# Side-chain replacements in a minibinder against a LuxR family regulator

The target is a LuxR family transcriptional regulator from Brevibacillus laterosporus, or possibly one domain of it.

Target sequence: MDQALSLPITLIVAPACYGKTTSVGLWIKENQKCVGWLSLDTQDNEYIRFWSHLIASLEVVLPGVTEKCSLILDRGYQDSFSLINTLIEHMQLVKKTVVFVLDDLHVIYRNDILESLTWLIEYLPHHVHLLVTARTDPPLPIVKWRARGQIASKVSPSVHLQM

Starting binder sequence: GPPSLSVEELLELGRAREKELRPEFIRLFAESDDPEAAALASRDSSKPAMLITEDGVRAHLLSDDGKLIATAEIRFPQ

A model of the two together, with the target as the first chain:
């Protein structure tokens, strides 16, 4: 498990999964981590909504990031480079491991979101780990990242889709 | 030592917890004394951003333009 957290991104391409009960809170306490969580739906196919919710989930870890990013975010996608760079700079100030989950990324199809998310992933600091769930491969450069060793993922059978 | 979690177990537990707690946070915000938070939480599009901590889950309610309107926390049992 810890090897998956040493890479900038971990992608699990599988149907929604439920299994044994294990306390995430105990794991967080014992490993001194924090975990952000954003469950995505089709309403998140709006650039400002997507990034506002993602950034807000990190505010406790990155104090002031929401306020600073909101000024840039109001200008929309044309300033996405500035937004992503600001977020990365704030992430670099944090000393502890950050785990962030984007749940159900397959519902996102907007090119402005996918391009800005690609930029974030390309420059994500080593102590920040992005975990993504998706029922189908998201339209991201997964093959490129896998070839570079940036993704610790297994191709799991889509047991739900094989039914 | 404490049990380790696989990435799959982390994701399964977090998703189940988020689905369980989302309506509870919406109810908490809708019942708050802050009229802006209550109005926002009553909309069908409302969805709090969540942070899982060692003590519980915190939720942040955002306006459509990304402003933090309210926070709440539901603590894990001790």
């Amino acid at each position: 498990m810890d090897q998956a957290l040493s890479l900038p991104i971990t992608l699990i391409v599988a149907p929604a999964c439920y299994g044994k009960t294990t306390s995430v809170g105990l794991w967080i306490k014992e490993n001194q981590k924090c975990v952000g969580w954003l469950s995505l739906d089709t309403q998140d196919n709006e650039y400002i909504r997507f990034w506002s919710h993602l950034i807000a989930s990190l505010e406790v870890v990155l104090p002031g990031v929401t306020e600073k990013c909101s000024l840039i975010l109001d200008r929309g996608y044309q300033d996405s480079f500035s937004l992503i760079n600001t977020l990365i700079e704030h992430m670099q100030l944090v000393k502890k491991t950050v785990v962030f989950v984007l749940d159900d990324l397959h519902v996102i199809y907007r090119n402005d979101i996918l391009e800005s998310l690609t930029w974030l992933i390309e420059y994500l600091p080593h102590h920040v780990h992005l975990l993504v769930t998706a029922r189908t491969d998201p339209p991201l450069p997964i093959v490129k990242w896998r070839a570079r060793g940036q993704i610790a993922s297994k191709v799991s059978p889509s047991v739900h889709l094989q039914m | 030592g404490p049990p380790s979690l696989s990435v799959e177990e982390l994701l399964e537990l977090g998703r189940a917890r988020e689905k369980e707690l989302r309506p509870e946070f919406i109810r908490l915000f809708a019942e708050s004394d802050d009229p802006e938070a209550a109005a926002l939480a009553s909309r069908d599009s409302s969805k709090p951003a969540m942070l899982i901590t060692e003590d519980g889950v915190r939720a942040h309610l955002l306006s459509d333009d990304g402003k933090l309107i309210a926070t709440a926390e539901i603590r894990f049992p001790q």

All structures and binding effects described here are computational predictions, not experimental measurements.

Trial 1. With arginine in place of Lys19 and aspartate in place of Glu54 in the binder, predicted binding stays about level with the starting design, our first reference. Position 19, in the first helix, keeps no steady target contact with either side chain. In a loop, Asp54 reaches the target's Lys29, which the glutamate did not, but the binder shifts and its Ser45 loses a backbone hydrogen bond to the target's Arg49. Both replacements preserve charge, and neither is kept.

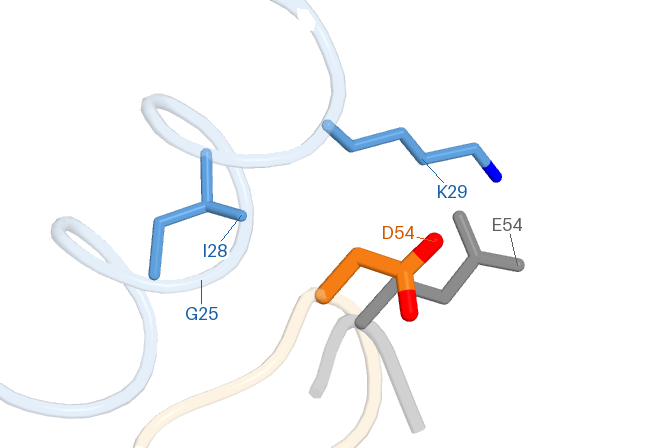
Aspartate in place of Glu54 near the target's Gly25, Ile28 and Lys29, with the old side chain gray, the new one orange and target residues blue, as in all the close-ups. In every panel, a dashed line is a polar contact in that particular model; some don't hold up in repeat predictions, and the text doesn't count them.

Trial 2. When introduced into the binder, isoleucine in place of Leu11 and tyrosine in place of Arg22 have little effect on predicted binding. On the first helix, Ile11 retains the leucine's contacts with the target's Trp37, Val101 and Thr133, but loses Ile12 as the binder shifts. Arg22 only grazed the target's Ser39 and Asp41, and the tyrosine finds no lasting partner. The largely nonpolar patch appears to accept either isomer. The reference stands.

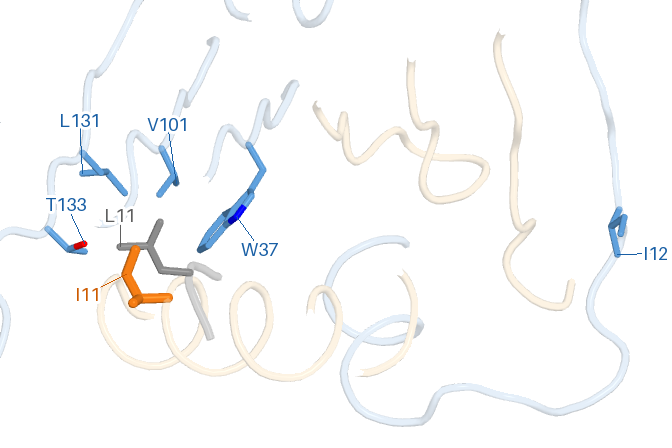
Isoleucine in place of Leu11, with the target's Ile12, Trp37, Val101, Leu131 and Thr133.

Trial 3. Methionine in place of Leu5, with aspartate in place of Ser45, ties with the reference in predicted binding. Both are loop positions. Leu5 only brushed the target's Thr22, whereas the longer methionine lies against its Ser23, Val24 and Trp27. Asp45 preserves the backbone hydrogen bond to the target's Arg49, adds a salt bridge to it and touches the neighbouring Gln43. These plausible contacts bring no clear gain, and the pair is set aside.

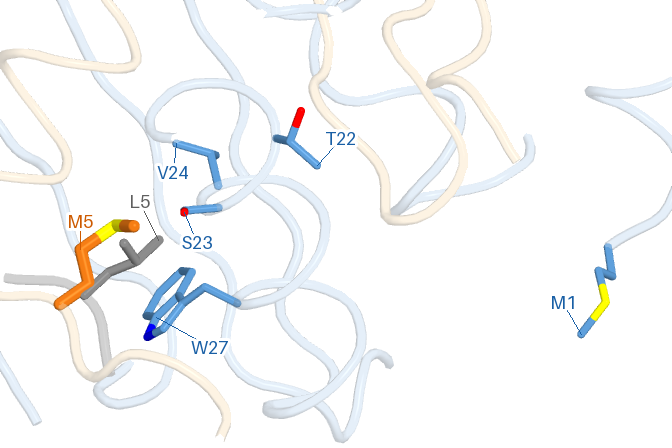
Methionine in place of Leu5, with the target's Thr22, Ser23, Val24 and Trp27.

Trial 4. With glutamate in place of Pro2 and proline in place of Ser45, the binder's predicted hold on the target loosens, and its placement becomes uncertain. Pro2 lay at the fringe of the target's Glu30, where an acid could be repelled. Ser45 made a backbone hydrogen bond to the target's Arg49, and proline could distort that loop. Either replacement may be responsible, and both are dropped.

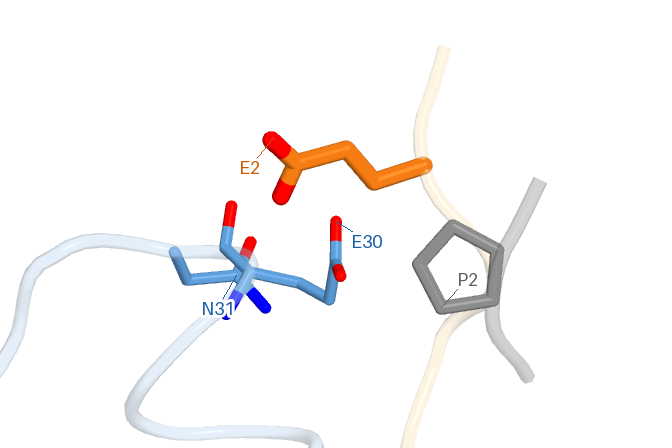
Glutamate in place of Pro2, laid onto the earlier design's pose, near the target's Glu30 and Asn31.

Trial 5. If asparagine is put in place of Ala49, binding is predicted to stay essentially flat. The alanine, on the binder's first strand, rested against the target's Ser57. Asparagine instead meets the target's Leu38 and His53, hydrogen bonding to both the backbone and side chain of the histidine, and the binder shifts. The new bonds may merely repay the cost of taking an amide out of water. Alanine stays.

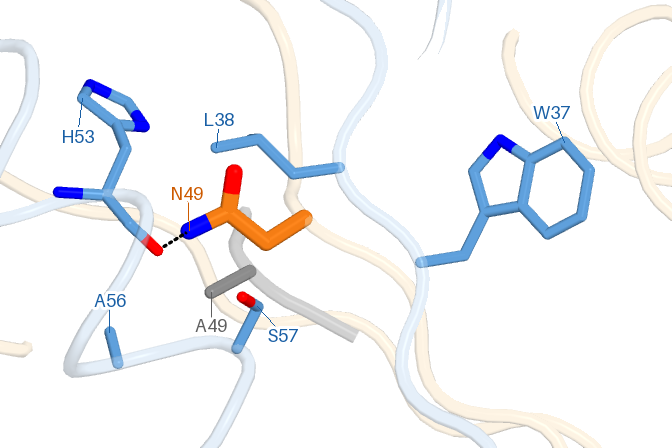
Asparagine in place of Ala49, with the target's Leu38, His53, Ala56 and Ser57.

Trial 6. With glutamate in place of Leu51, predicted binding rises sharply. From the first strand, leucine touched only the target's Val60. Glutamate lies along the target's Ser57, Leu58 and Val60 and hydrogen bonds to the backbone of Glu59, Val60 and Val61. A carboxylate can accept bonds from several backbone NH groups, which leucine cannot, and this probably anchors the strand. As the binder resettles, its Ala49 gains the target's His53 and Ala56, although its Arg15 loses a salt bridge to the target's Asp104. This variant becomes the reference.

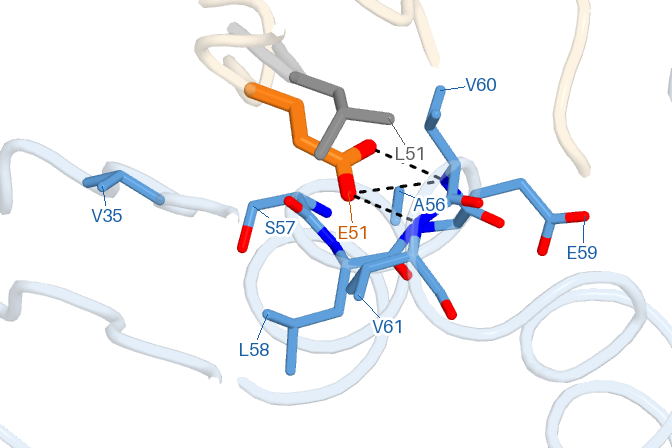
Glutamate in place of Leu51, with the target's Ser57, Leu58, Glu59, Val60 and Val61.

Trial 7. Introduced together, leucine in place of Ile52 and leucine in place of Ser63 severely impair predicted binding, leaving no reliable model of the complex. In the reference, Ile52 sits against the target's Val24, Ile28 and Val35, and pairs its backbone with that of Val35. Ser63, in a loop, has no steady target contact, so any harm there might act through the binder's own shape. This trial cannot separate the two, and the reference is unchanged.

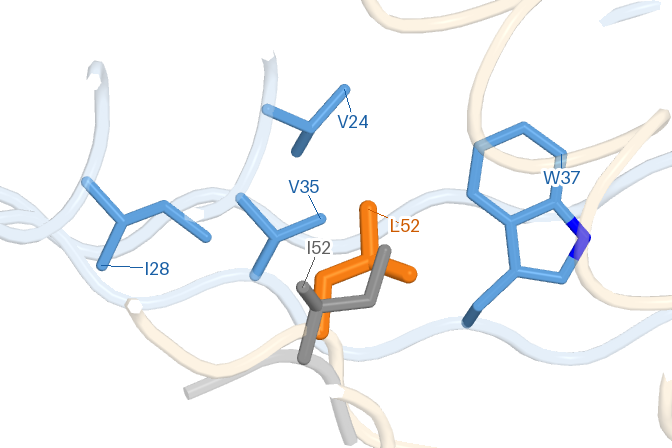
Leucine in place of Ile52, laid onto the earlier design's pose, with the target's Val24, Ile28, Val35 and Trp37.

Trial 8. Methionine in place of Leu5, alanine in place of Arg17 and leucine in place of Ile52, set against the reference, give the predicted advantage to the variant. Position 5 still touches the target's Trp27, and position 17, in the first helix, still touches its Thr21. Leu52 keeps the target's Val24 and the backbone pairing with Val35, but loses side-chain contact with Ile28 and Val35. The binder's Glu18 also loses a hydrogen bond to the target's Ser39. The contacts do not explain the gain, and no single replacement can claim it. All three enter the reference. Since Leu52 is tolerated here, suspicion for trial 7 falls mainly on Leu63.

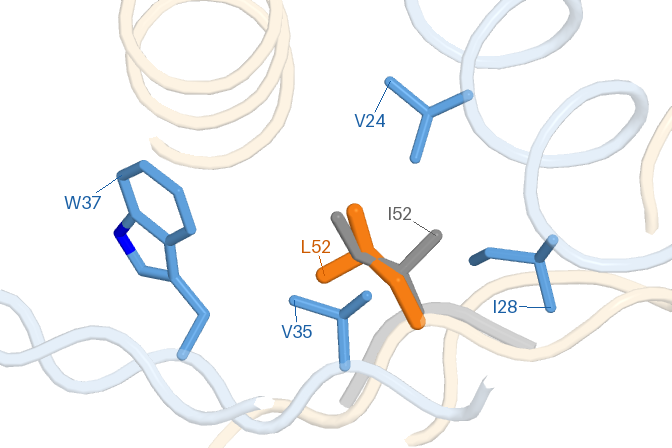
Leucine in place of Ile52, with the target's Val24, Ile28, Val35 and Trp37.

Trial 9. With serine in place of Ala17, the modelled hold on the target loosens greatly. Both residues touch the target's Thr21, and the only contact lost is between the binder's Pro3 and the target's Glu30, which hardly explains so large a fall. Polarity alone is an unlikely cause, since arginine served here earlier. Arginine and alanine both favor a helix more than serine does, so the first helix may be destabilized. Alanine is retained.

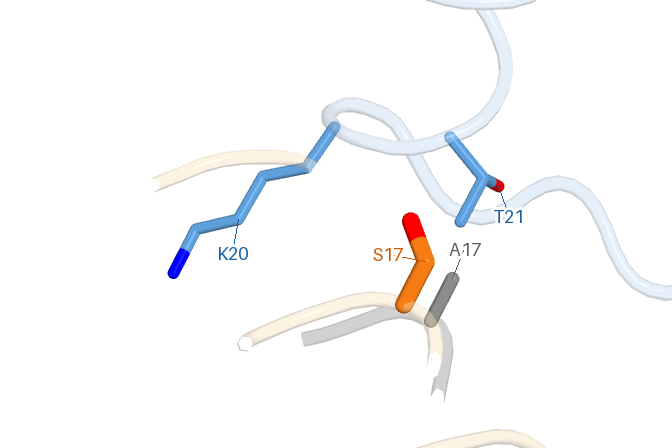
Serine in place of Ala17, with the target's Lys20 and Thr21.

Trial 10. If phenylalanine is put in place of Ala70, predicted binding goes down steeply. The alanine, on the third strand, just reaches the target's Leu7, while the ring makes no steady target contact. So little changes at the interface that the cause may lie within the binder, where a bulky side chain could crowd its neighbours. The replacement is discarded.

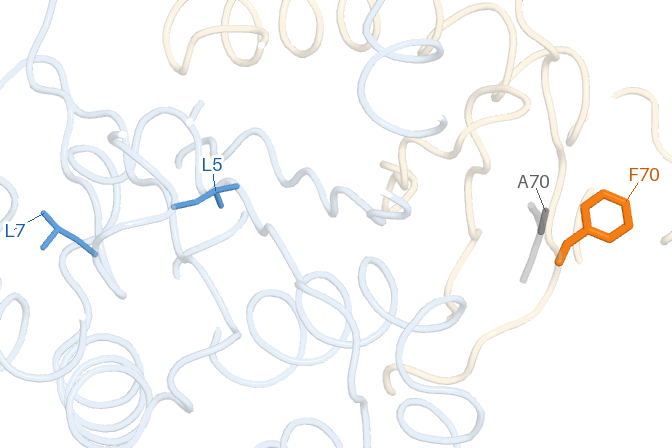
Phenylalanine in place of Ala70, with the target's Leu5 and Leu7.

Trial 11. With aspartate in place of Ser45 and arginine in place of Asp65, predicted binding rises. Asp45 again adds a salt bridge to the backbone hydrogen bond with the target's Arg49. In another loop, Asp65 sat close to the like-charged Asp74 of the target, and arginine turns that encounter into a salt bridge. The charge reversal is an attractive explanation, given that Asp45 brought no clear gain in trial 3, but that was a different background and neither replacement is tested alone. Both join the reference.

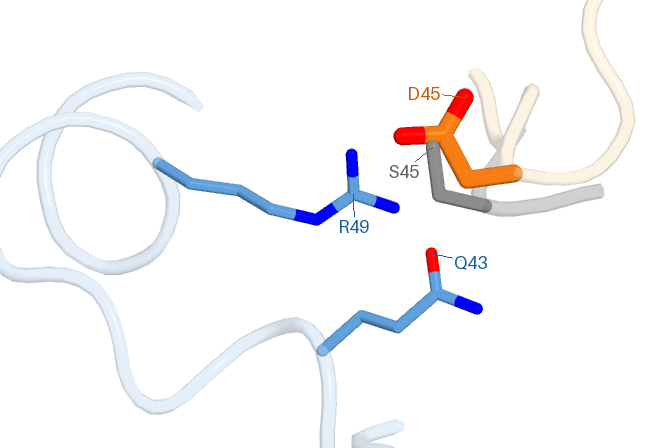
Aspartate in place of Ser45, with the target's Gln43 and Arg49.

Trial 12. When introduced into this binder, phenylalanine in place of Glu54 and lysine in place of Arg65 leave predicted binding much as it was. The ring adds the target's Ile28 to the glutamate's contact with Lys29. Lys65 still touches the target's Asp74, but without the salt bridge. The binder shifts, its Met5 gaining the target's Val24 and Val99 while its first helix loses contacts with the target's Lys20, Thr21 and Val101. Gains and losses may cancel, and the reference stands.

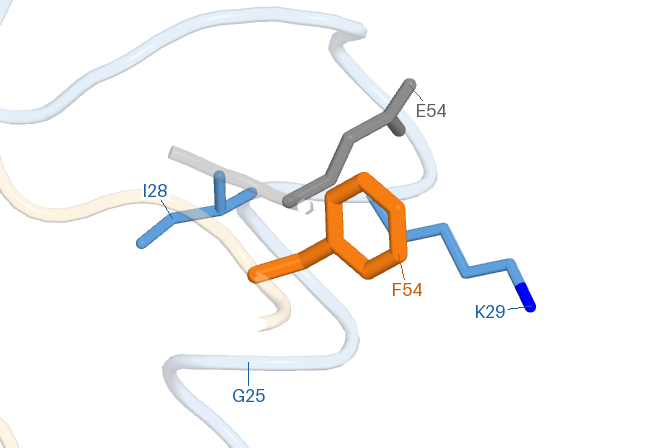
Phenylalanine in place of Glu54, the old binder laid onto the new pose, with the target's Gly25, Ile28 and Lys29.

Trial 13. Valine in place of Phe76, compared with the reference, leaves the predicted advantage with the reference. From a loop near the binder's C-terminus, the phenylalanine lies over the target's Gly25. A glycine exposes a shallow patch of helix that a flat ring can cover. Valine only skims the target's Thr21 and Thr22 and is probably too short for this task. Phenylalanine stays.

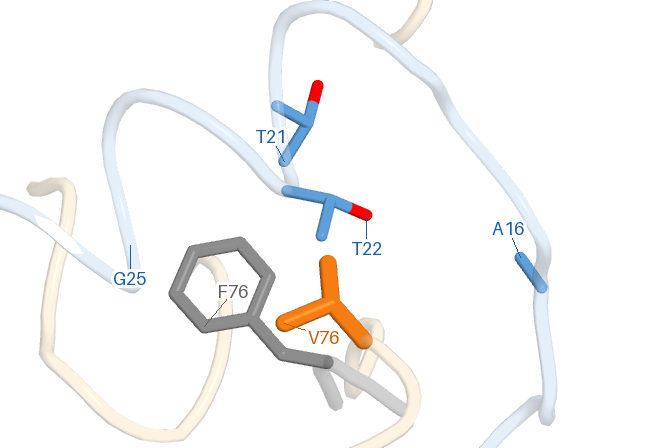
Valine in place of Phe76, with the target's Thr21, Thr22 and Gly25.

Trial 14. With lysine in place of Leu13, the predicted hold on the target is essentially unchanged. On the first helix, leucine contacts the target's Lys20 and Val24, whereas lysine only grazes its Ser23. The binder's Ala17 also loses the target's Thr21. Possibly in compensation, the binder's Thr71 gains a backbone hydrogen bond with the target's Thr10, and its Phe76 reaches the target's Ile28. The replacement is not adopted.

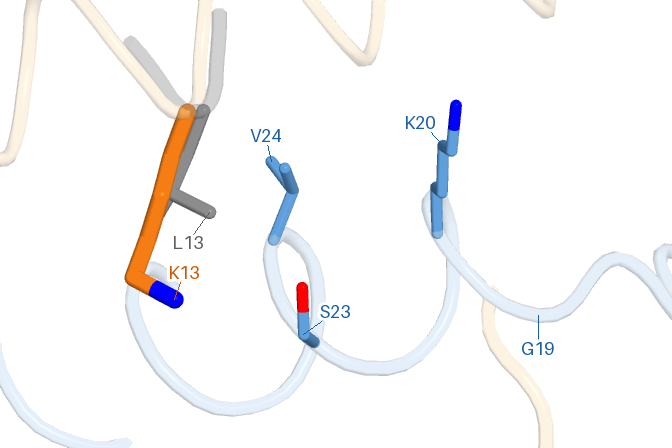
Lysine in place of Leu13, with the target's Lys20, Ser23 and Val24.

Trial 15. If leucine is put back in place of Glu51, binding is predicted to go down sharply. The hydrogen bonds to the backbone of the target's Glu59, Val60 and Val61 vanish, leaving only a contact with Val60, and the binder's Thr53 loses touch with that valine. A restored bond between the binder's Glu18 and the target's Ser39 does not make up for this. The reversal mirrors trial 6 and supports the anchoring role of the glutamate, which is retained.

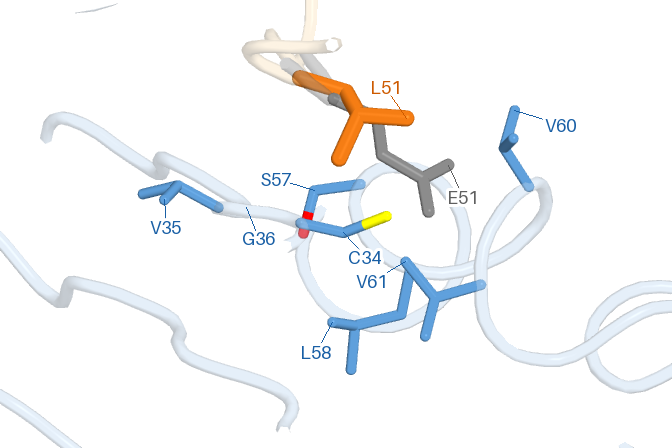
Leucine in place of Glu51, with the target's Ser57, Leu58, Val60 and Val61.

Trial 16. With alanine in place of Gly14 and glutamine in place of Lys47, predicted binding falls steeply, and the binder can no longer be placed with confidence. In the reference, Lys47 reaches from a loop to form salt bridges with the target's Asp41 and Asp44 and a hydrogen bond to the backbone of Ser39, despite the nearby positive Arg49. Neutral glutamine cannot form those bridges. Gly14, in the first helix, lies just within reach of the target's Val24 and Trp37, where a methyl group might not fit. Either could cause the loss, and neither is kept.

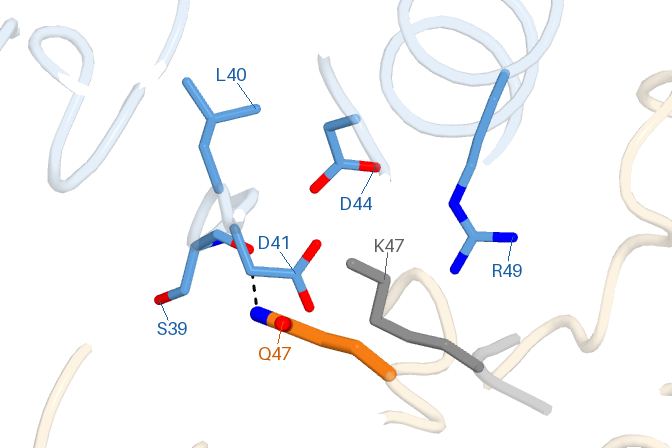
Glutamine in place of Lys47, with the target's Ser39, Asp41, Asp44 and Arg49.

Trial 17. Introduced on its own, isoleucine in place of Leu11 has no clear effect on predicted binding. It keeps the leucine's contacts with the target's Trp37, Val101 and Thr133 and adds Leu131. As in trial 2, this patch seems to accept either branched shape. The reference keeps its leucine.

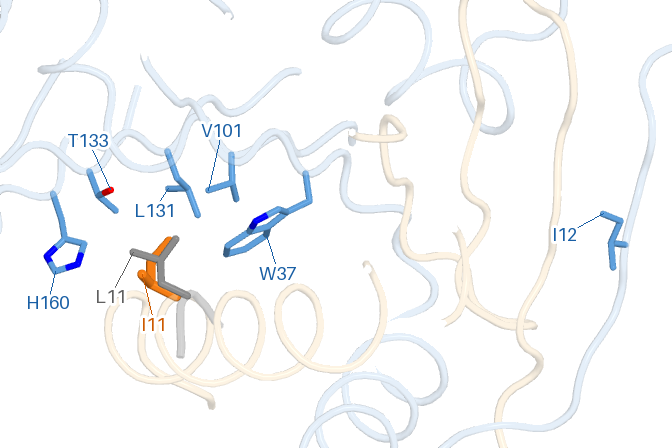
Isoleucine in place of Leu11, with the target's Trp37, Val101, Leu131 and Thr133.

The best design overall is the reference established in trial 11. It differs from the start by Met5, Ala17, Asp45, Glu51, Leu52 and Arg65, and is predicted to bind far better, with a confidently modelled interface.

Final binder sequence: GPPSMSVEELLELGRAAEKELRPEFIRLFAESDDPEAAALASRDDSKPAMELTEDGVRAHLLSDRGKLIATAEIRFPQ

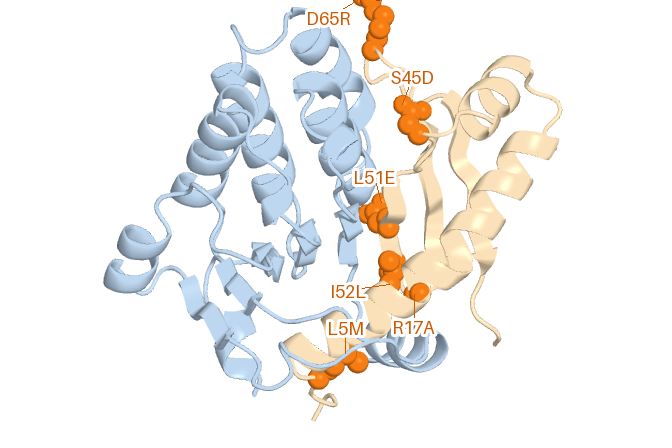
The whole final complex, with the target pale blue, the binder pale orange and the side chains that differ from the start shown as orange spheres.

Above all, the predictions favor glutamate at binder position 51, bonded to the target backbone from Glu59 to Val61. It sits on a strand whose Met50 and Leu52 pair with the backbone of the target's Trp37 and Val35. Nonpolar contacts extend this core: leucine or isoleucine at position 11 against the target's Trp37, Val101 and Thr133, and a large ring at position 76 over its Gly25. At position 17, beside the target's Thr21, alanine is preferred to serine.

The favored designs also match the target's charges, with Lys47 facing its Asp41 and Asp44, Asp45 facing its Arg49, and arginine or lysine at position 65 facing its Asp74. The evidence for these comes only from combined replacements.

The predictions argue against leucine at binder position 51, serine at 17, phenylalanine at 70 and valine at 76. With less certainty about which partner is at fault, they also disfavor Glu2 with Pro45, Ala14 with Gln47, and Leu63 with Leu52. Additional contacts at positions 11, 49 and 54 bring no clear predicted gain, so a new contact alone is insufficient reason to keep a replacement.